Target: translation elongation factor EFTs/EF1B dimerisation domain-containing protein, from a marine sediment metagenome.

Target sequence (possibly one domain of the protein): MITVANTKEFNEFTKDIAMQITASNPKFISREDVPTGIIEKEKEIFYAQVEKSGKPAPIIEKIVEGKLEKYFQTNCLKEQLFIKDNSKNINQLLLELITKLGENIVIKRFARFQLGEEI

Starting nanobody (VHH), numbered sequentially along the chain: QVQLQESGGGSVQAGGSLKLSCAASGRTFRIYSIGWFRQAPGQDREFVATINFFGSTDYADSVKGRFTISRDNAKNTGYLQMNSLKPEDTAVYYCAATLFSGRRSPSDYQYWGQGTQVTVSS

This is the structural model for those sequences.
Amino acid sequence: MITVANTKEFNEFTKDIAMQITASNPKFISREDVPTGIIEKEKEIFYAQVEKSGKPAPIIEKIVEGKLEKYFQTNCLKEQLFIKDNSKNINQLLLELITKLGENIVIKRFARFQLGEEI
Amino acid sequence: QVQLQESGGGSVQAGGSLKLSCAASGRTFRIYSIGWFRQAPGQDREFVATINFFGSTDYADSVKGRFTISRDNAKNTGYLQMNSLKPEDTAVYYCAATLFSGRRSPSDYQYWGQGTQVTVSS
């Protein structure tokens, strides 16, 4: 019996994820993990950036929603474009691995620390 | 953090109209979608209508054509115009707020008002 932990594909995935996290510094695994208070602050900032543009309110609202989508794509690991292959995101990479191995694999948590970060 | 307060509930005969208001305080109203839900005794909260910060609307099938959701961002207030009311519309009506568009589930809404009673008699 071969365990999932010993497969070449799983080991490559874990290395790829570690490299992705180091290079792209996601704050969250998925958008559902982003606290409501953070989303509020980001939306307020995005509105402040564009509200004086002179654009009509519906256009401003679309710009803000687009900036929020980009926030998720930047800060949520599963939504980041994979740095080794920008044709897919990390969630697509994970789904490919699950299909290949026949096992349900989830990313539960990760840690990335910066010098001087308060815990 | 948004604090919500409903008003405008009351009693009306079938076929009548009511307009509910949802006054928001605390934070900028414009970044939220507003939803209206209702709850009859012994039932789960039921989706009624939602309006996103673009002004795009969505309605439960049971209220389409009779209810109109709207918002006034300058006044930090959402509205639910209820026309052609039926006895089955009798419920406590709740205003709720979420940062996401098009959400019909109560679990998708982070902030809730206290509710206002709407009673429609035959």

Every structure and binding outcome described here is computed rather than measured.

## Variant 1: positions 53 and 99

The p.Phe53Arg/p.Leu99Arg variant scores below the starting design. It replaces hydrophobic side chains in the binder's CDR2 and CDR3 loops with positively charged ones. Neither design is placed reliably on the target, so contacts cannot explain the difference, and the starting design remains the incumbent.

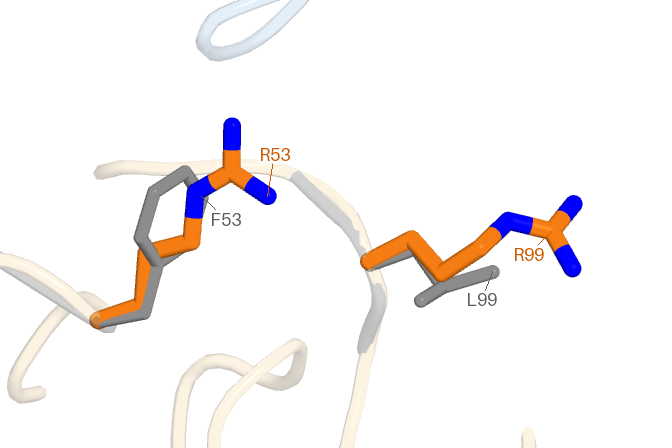
The p.Phe53Arg/p.Leu99Arg substitutions, with the old binder laid onto the new pose (old side chains gray, new ones orange and target residues blue, though none is close enough to draw here). Here and below, any dashes link polar atoms that lie close in one sampled model; a bond that most other predictions lack is treated as absent in the text.

## Variant 2: position 99

The p.Leu99Met substitution is predicted to be damaging and is dropped. Methionine keeps this CDR3 position hydrophobic while adding flexibility, but the binding mode remains uncertain and offers no structural explanation.

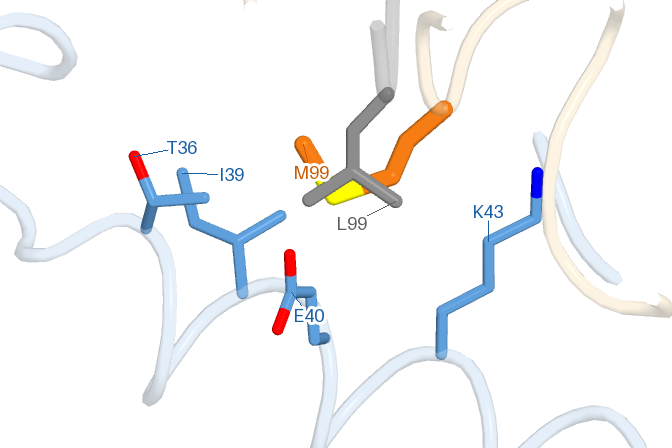
The p.Leu99Met substitution with target Thr36, Ile39, Glu40 and Lys43.

## Variant 3: positions 99 and 100

The CDR3 pair p.Leu99Met/p.Phe100Tyr also scores below the starting design, which stays in place. The variant adds a ring hydroxyl next to the methionine, and again no dependable interface emerges.

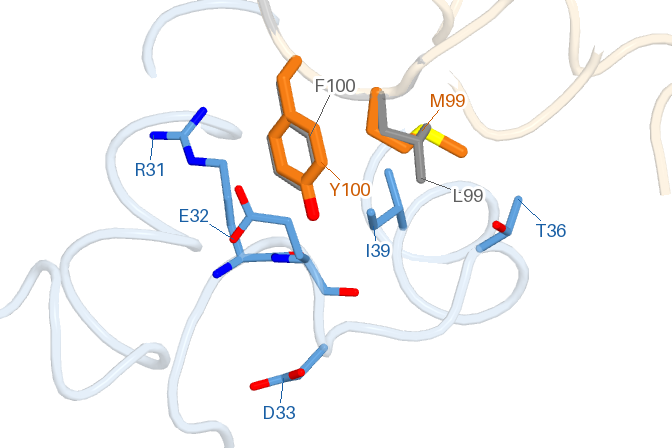
The p.Leu99Met/p.Phe100Tyr substitutions, with the old binder laid onto the new pose, beside target Arg31, Glu32, Asp33, Thr36 and Ile39.

## Variant 4: positions 30 and 32

With p.Arg30Lys/p.Tyr32His, the nanobody is predicted to bind more weakly. CDR1 keeps a positive charge at position 30 and takes a smaller ring at 32. The binder's placement is still too uncertain to interpret, and neither substitution is kept.

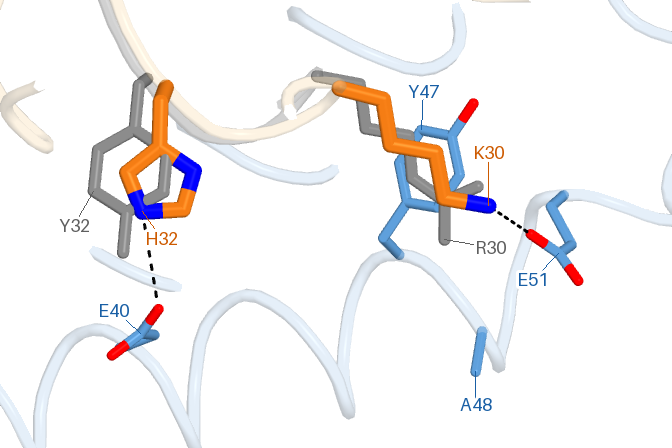
The p.Arg30Lys/p.Tyr32His substitutions with target Glu40, Tyr47, Ala48 and Glu51.

## Variant 5: positions 54 and 101

The p.Phe54Met/p.Ser101Tyr variant scores far above the starting design and becomes the incumbent. The modelled complex now has a well-defined arrangement. In CDR2, Met54 lies against target Tyr47, Ala57, Ile60 and Glu61, and forms a backbone hydrogen bond to Glu61. In CDR3, Tyr101 rests on target Glu61 and Glu65.

Flexible methionine may fit this largely hydrophobic helical patch better than a rigid ring, while tyrosine offers more contact surface than serine. Because the substitutions arrive together, neither can be credited alone.

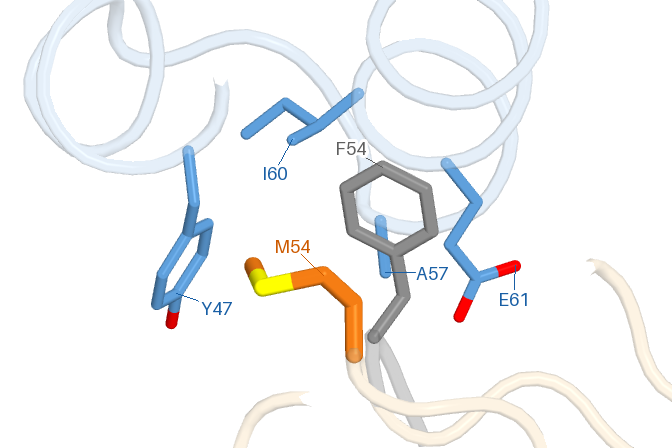
The p.Phe54Met substitution, with the old binder laid onto the new pose, beside target Tyr47, Ala57, Ile60 and Glu61.

## Variant 6: position 101

The p.Tyr101Lys substitution is predicted to stabilize the complex and is carried forward. Whereas tyrosine contacts target Glu61 and Glu65, lysine only grazes Glu65. Nearby, binder Asn52 exchanges packing against Glu61 for a hydrogen bond, and binder Met54 and Gly55 lose their backbone hydrogen bonds to that glutamate.

These contacts alone do not account for the gain. A positive charge may simply suit the two acidic target residues better than a neutral ring does.

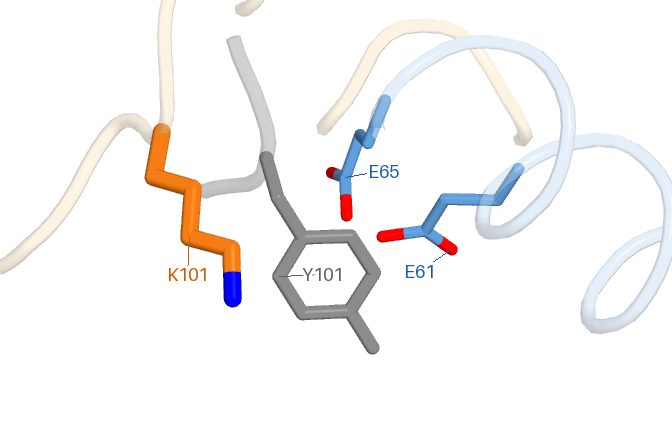
The p.Tyr101Lys substitution with target Glu61 and Glu65.

## Variant 7: positions 30 and 52

The p.Arg30His/p.Asn52Ser variant is predicted to bind more tightly and takes over as the incumbent. In CDR1, histidine preserves arginine's contact with target Tyr47 but gives up its salt bridges to target Glu44 and Glu51. In CDR2, serine maintains the hydrogen bond to target Glu61.

The shorter side chains may cost less to hold in place. However, the contacts show no clear source of the improvement, and the two contributions cannot be separated.

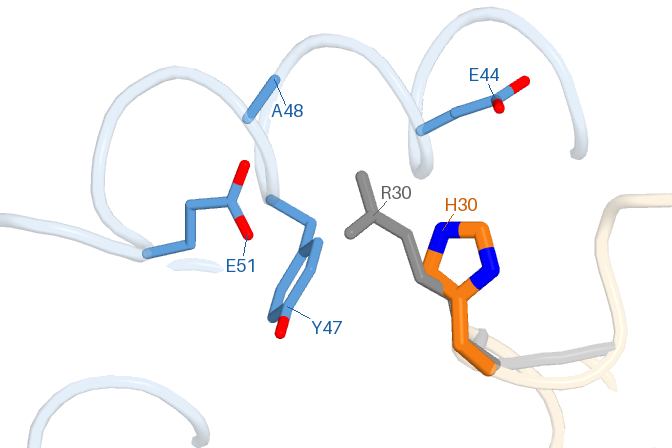
The p.Arg30His substitution with target Glu44, Tyr47, Ala48 and Glu51.

## Variant 8: position 56

The CDR2 substitution p.Ser56Asp is predicted to be tolerated, scoring about level with the incumbent without replacing it. Both side chains make only marginal contact with target Glu61, which may be why the added negative charge costs little. New packing of binder Leu99 against target Lys43, and of binder Lys101 against target Glu65, brings no net benefit.

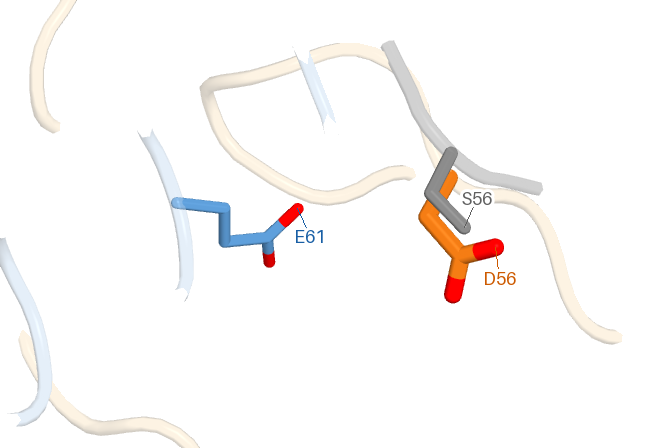
The p.Ser56Asp substitution with target Glu61.

## Variant 9: position 53

The p.Phe53Ser substitution is predicted to destabilize the complex severely and is discarded. In the incumbent, this CDR2 ring sits among target Lys43, Tyr47, Glu61 and Val64. Serine offers only a hydrogen bond to Tyr47, and binder His30 loses its own contact with that residue. A small polar group apparently cannot replace the ring's broad nonpolar surface.

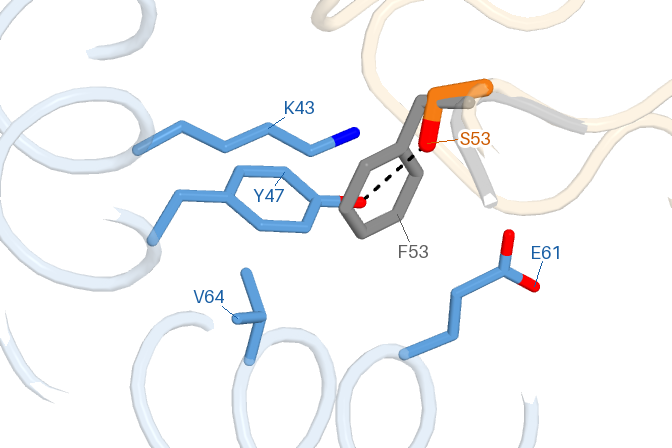
The p.Phe53Ser substitution with target Lys43, Tyr47, Glu61 and Val64.

## Variant 10: position 31

With p.Ile31Tyr, the design scores far below the incumbent. Ile31 in CDR1 nestles against target Glu40, Lys43, Glu44 and Tyr47, with a backbone hydrogen bond to Lys43. Tyrosine retains all but the Glu40 contact. Around it, binder Thr28 loses its hydrogen bond and packing with Glu40, and binder His30 loses contact with Tyr47.

Binder Arg27 gains packing and a salt bridge with Glu40, and binder Leu99 reaches target Thr36, but these do not compensate. The larger ring probably disturbs how CDR1 sits, and isoleucine stays.

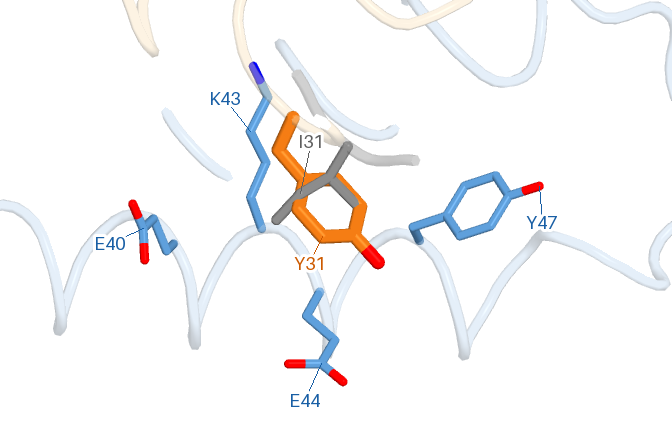
The p.Ile31Tyr substitution with target Glu40, Lys43, Glu44 and Tyr47.

## Variant 11: position 53

The p.Phe53Tyr variant scores about the same as the incumbent, which is retained. Tyrosine preserves the contacts with target Lys43, Tyr47, Glu61 and Val64, and adds packing and a hydrogen bond with Glu65. Binder Thr28 and Lys101 also gain contacts, with target Glu44 and Glu61 respectively.

Together with the serine result, this suggests that the ring matters most. The new hydrogen bond may only repay the cost of removing water from its partners.

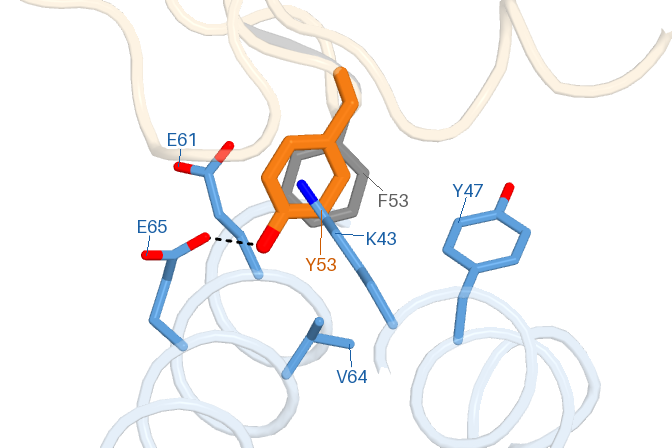
The p.Phe53Tyr substitution with target Lys43, Tyr47, Glu61, Val64 and Glu65.

## Variant 12: position 31

The p.Ile31Gln substitution is predicted to be highly damaging and is not kept. Whereas isoleucine fits against target Glu40, Lys43, Glu44 and Tyr47, the glutamine variant cannot be positioned reliably. Given the tyrosine result at this position, the site appears to prefer a compact hydrophobic side chain, perhaps to cover the nonpolar stems of the charged target residues.

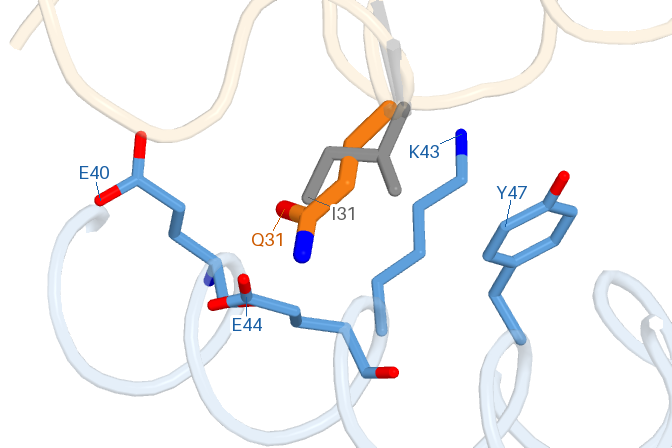
The p.Ile31Gln variant laid onto the earlier design's pose, with target Glu40, Lys43, Glu44 and Tyr47.

## Variant 13: position 110

Predicted binding is essentially unchanged by p.Gln110Ser, and the incumbent stands. This CDR3 glutamine only brushes target Thr36, and serine has no consistent partner, as fits a peripheral position. Binder Thr28 loses its hydrogen bond to target Glu40, and binder Ile31 its contact with target Tyr47, without evident cost.

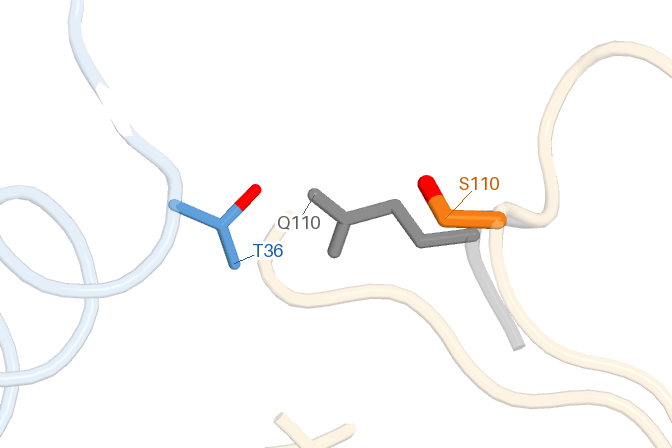
The p.Gln110Ser substitution with target Thr36.

## Variant 14: positions 32 and 54

The p.Tyr32Asn/p.Met54Trp variant is predicted to bind far more weakly and is set aside. In the incumbent, Tyr32 lies against target Glu40 and hydrogen bonds to it, while Met54 covers target Tyr47, Ala57, Ile60 and Glu61. The variant has no well-defined binding mode. Asparagine may be too short, or tryptophan too bulky, but the pair does not distinguish these explanations.

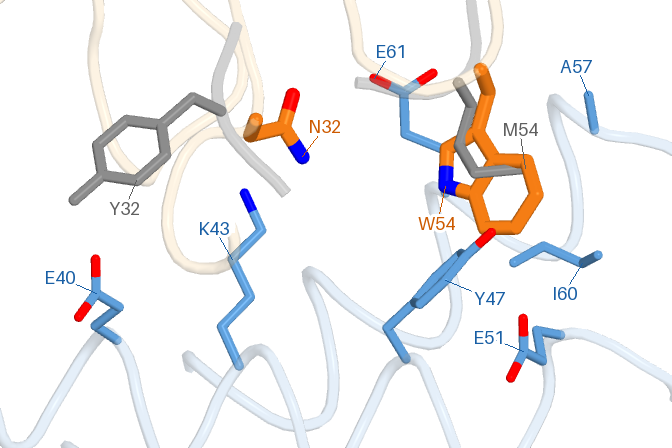
The p.Tyr32Asn/p.Met54Trp variant laid onto the earlier design's pose, with target residues including Glu40, Tyr47, Ala57, Ile60 and Glu61.

## Variant 15: position 32

The single substitution p.Tyr32Asp scores far below the incumbent and is rejected. It removes the CDR1 ring and hydroxyl that engage target Glu40, and the binder's placement becomes uncertain. Repulsion between aspartate and Glu40 may contribute, although loss of the tyrosine itself would also fit the preceding result with neutral asparagine.

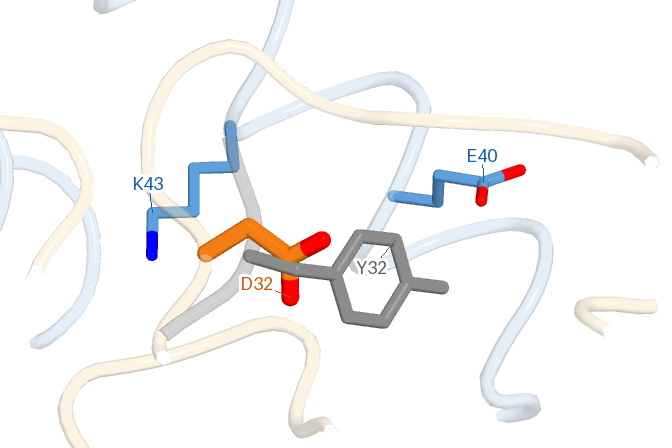
The p.Tyr32Asp variant laid onto the earlier design's pose, with target Glu40 and Lys43.

## Final design and target preferences

The best design overall is variant 7, which carries p.Arg30His/p.Asn52Ser/p.Phe54Met/p.Ser101Lys relative to the start. It scores far above the starting design, and its interface is predicted with confidence.

Final sequence: QVQLQESGGGSVQAGGSLKLSCAASGRTFHIYSIGWFRQAPGQDREFVATISFMGSTDYADSVKGRFTISRDNAKNTGYLQMNSLKPEDTAVYYCAATLFKGRRSPSDYQYWGQGTQVTVSS

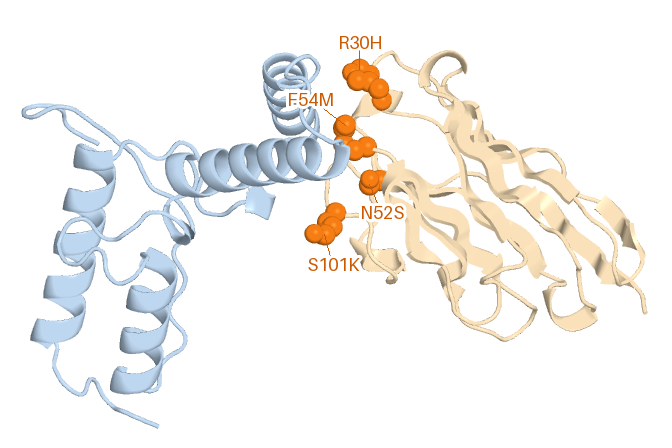
The final complex, with the target pale blue, the binder pale orange and side chains that differ from the start as orange spheres.

The predictions favor a hydrophobic center on the binder, set against the target's helices around Tyr47. It comprises compact isoleucine at position 31, phenylalanine or tyrosine at 53, and methionine at 54, although position 54 is never varied alone. Binder His30 also leans on target Tyr47. In CDR3, Leu99 contacts target Ile39 and Glu40 and forms a backbone hydrogen bond to Lys43, while binder Phe100 meets target Ile39 and Phe72.

Around this center, the predictions favor hydrogen-bond donors and a positive charge facing the target's glutamates. Binder Thr28 and Tyr32 engage target Glu40, binder Ser52 engages target Glu61, and binder Lys101 forms a salt bridge with target Glu65 in the final model. Peripheral binder positions 56 and 110 tolerate the substitutions tried.

The predictions argue against a bulky or polar side chain at binder position 31, a small polar one at 53, and replacement of Tyr32 with a short polar or acidic residue. Extra hydrogen bonds or salt bridges do not by themselves improve predicted binding, so preserving the central packing takes priority.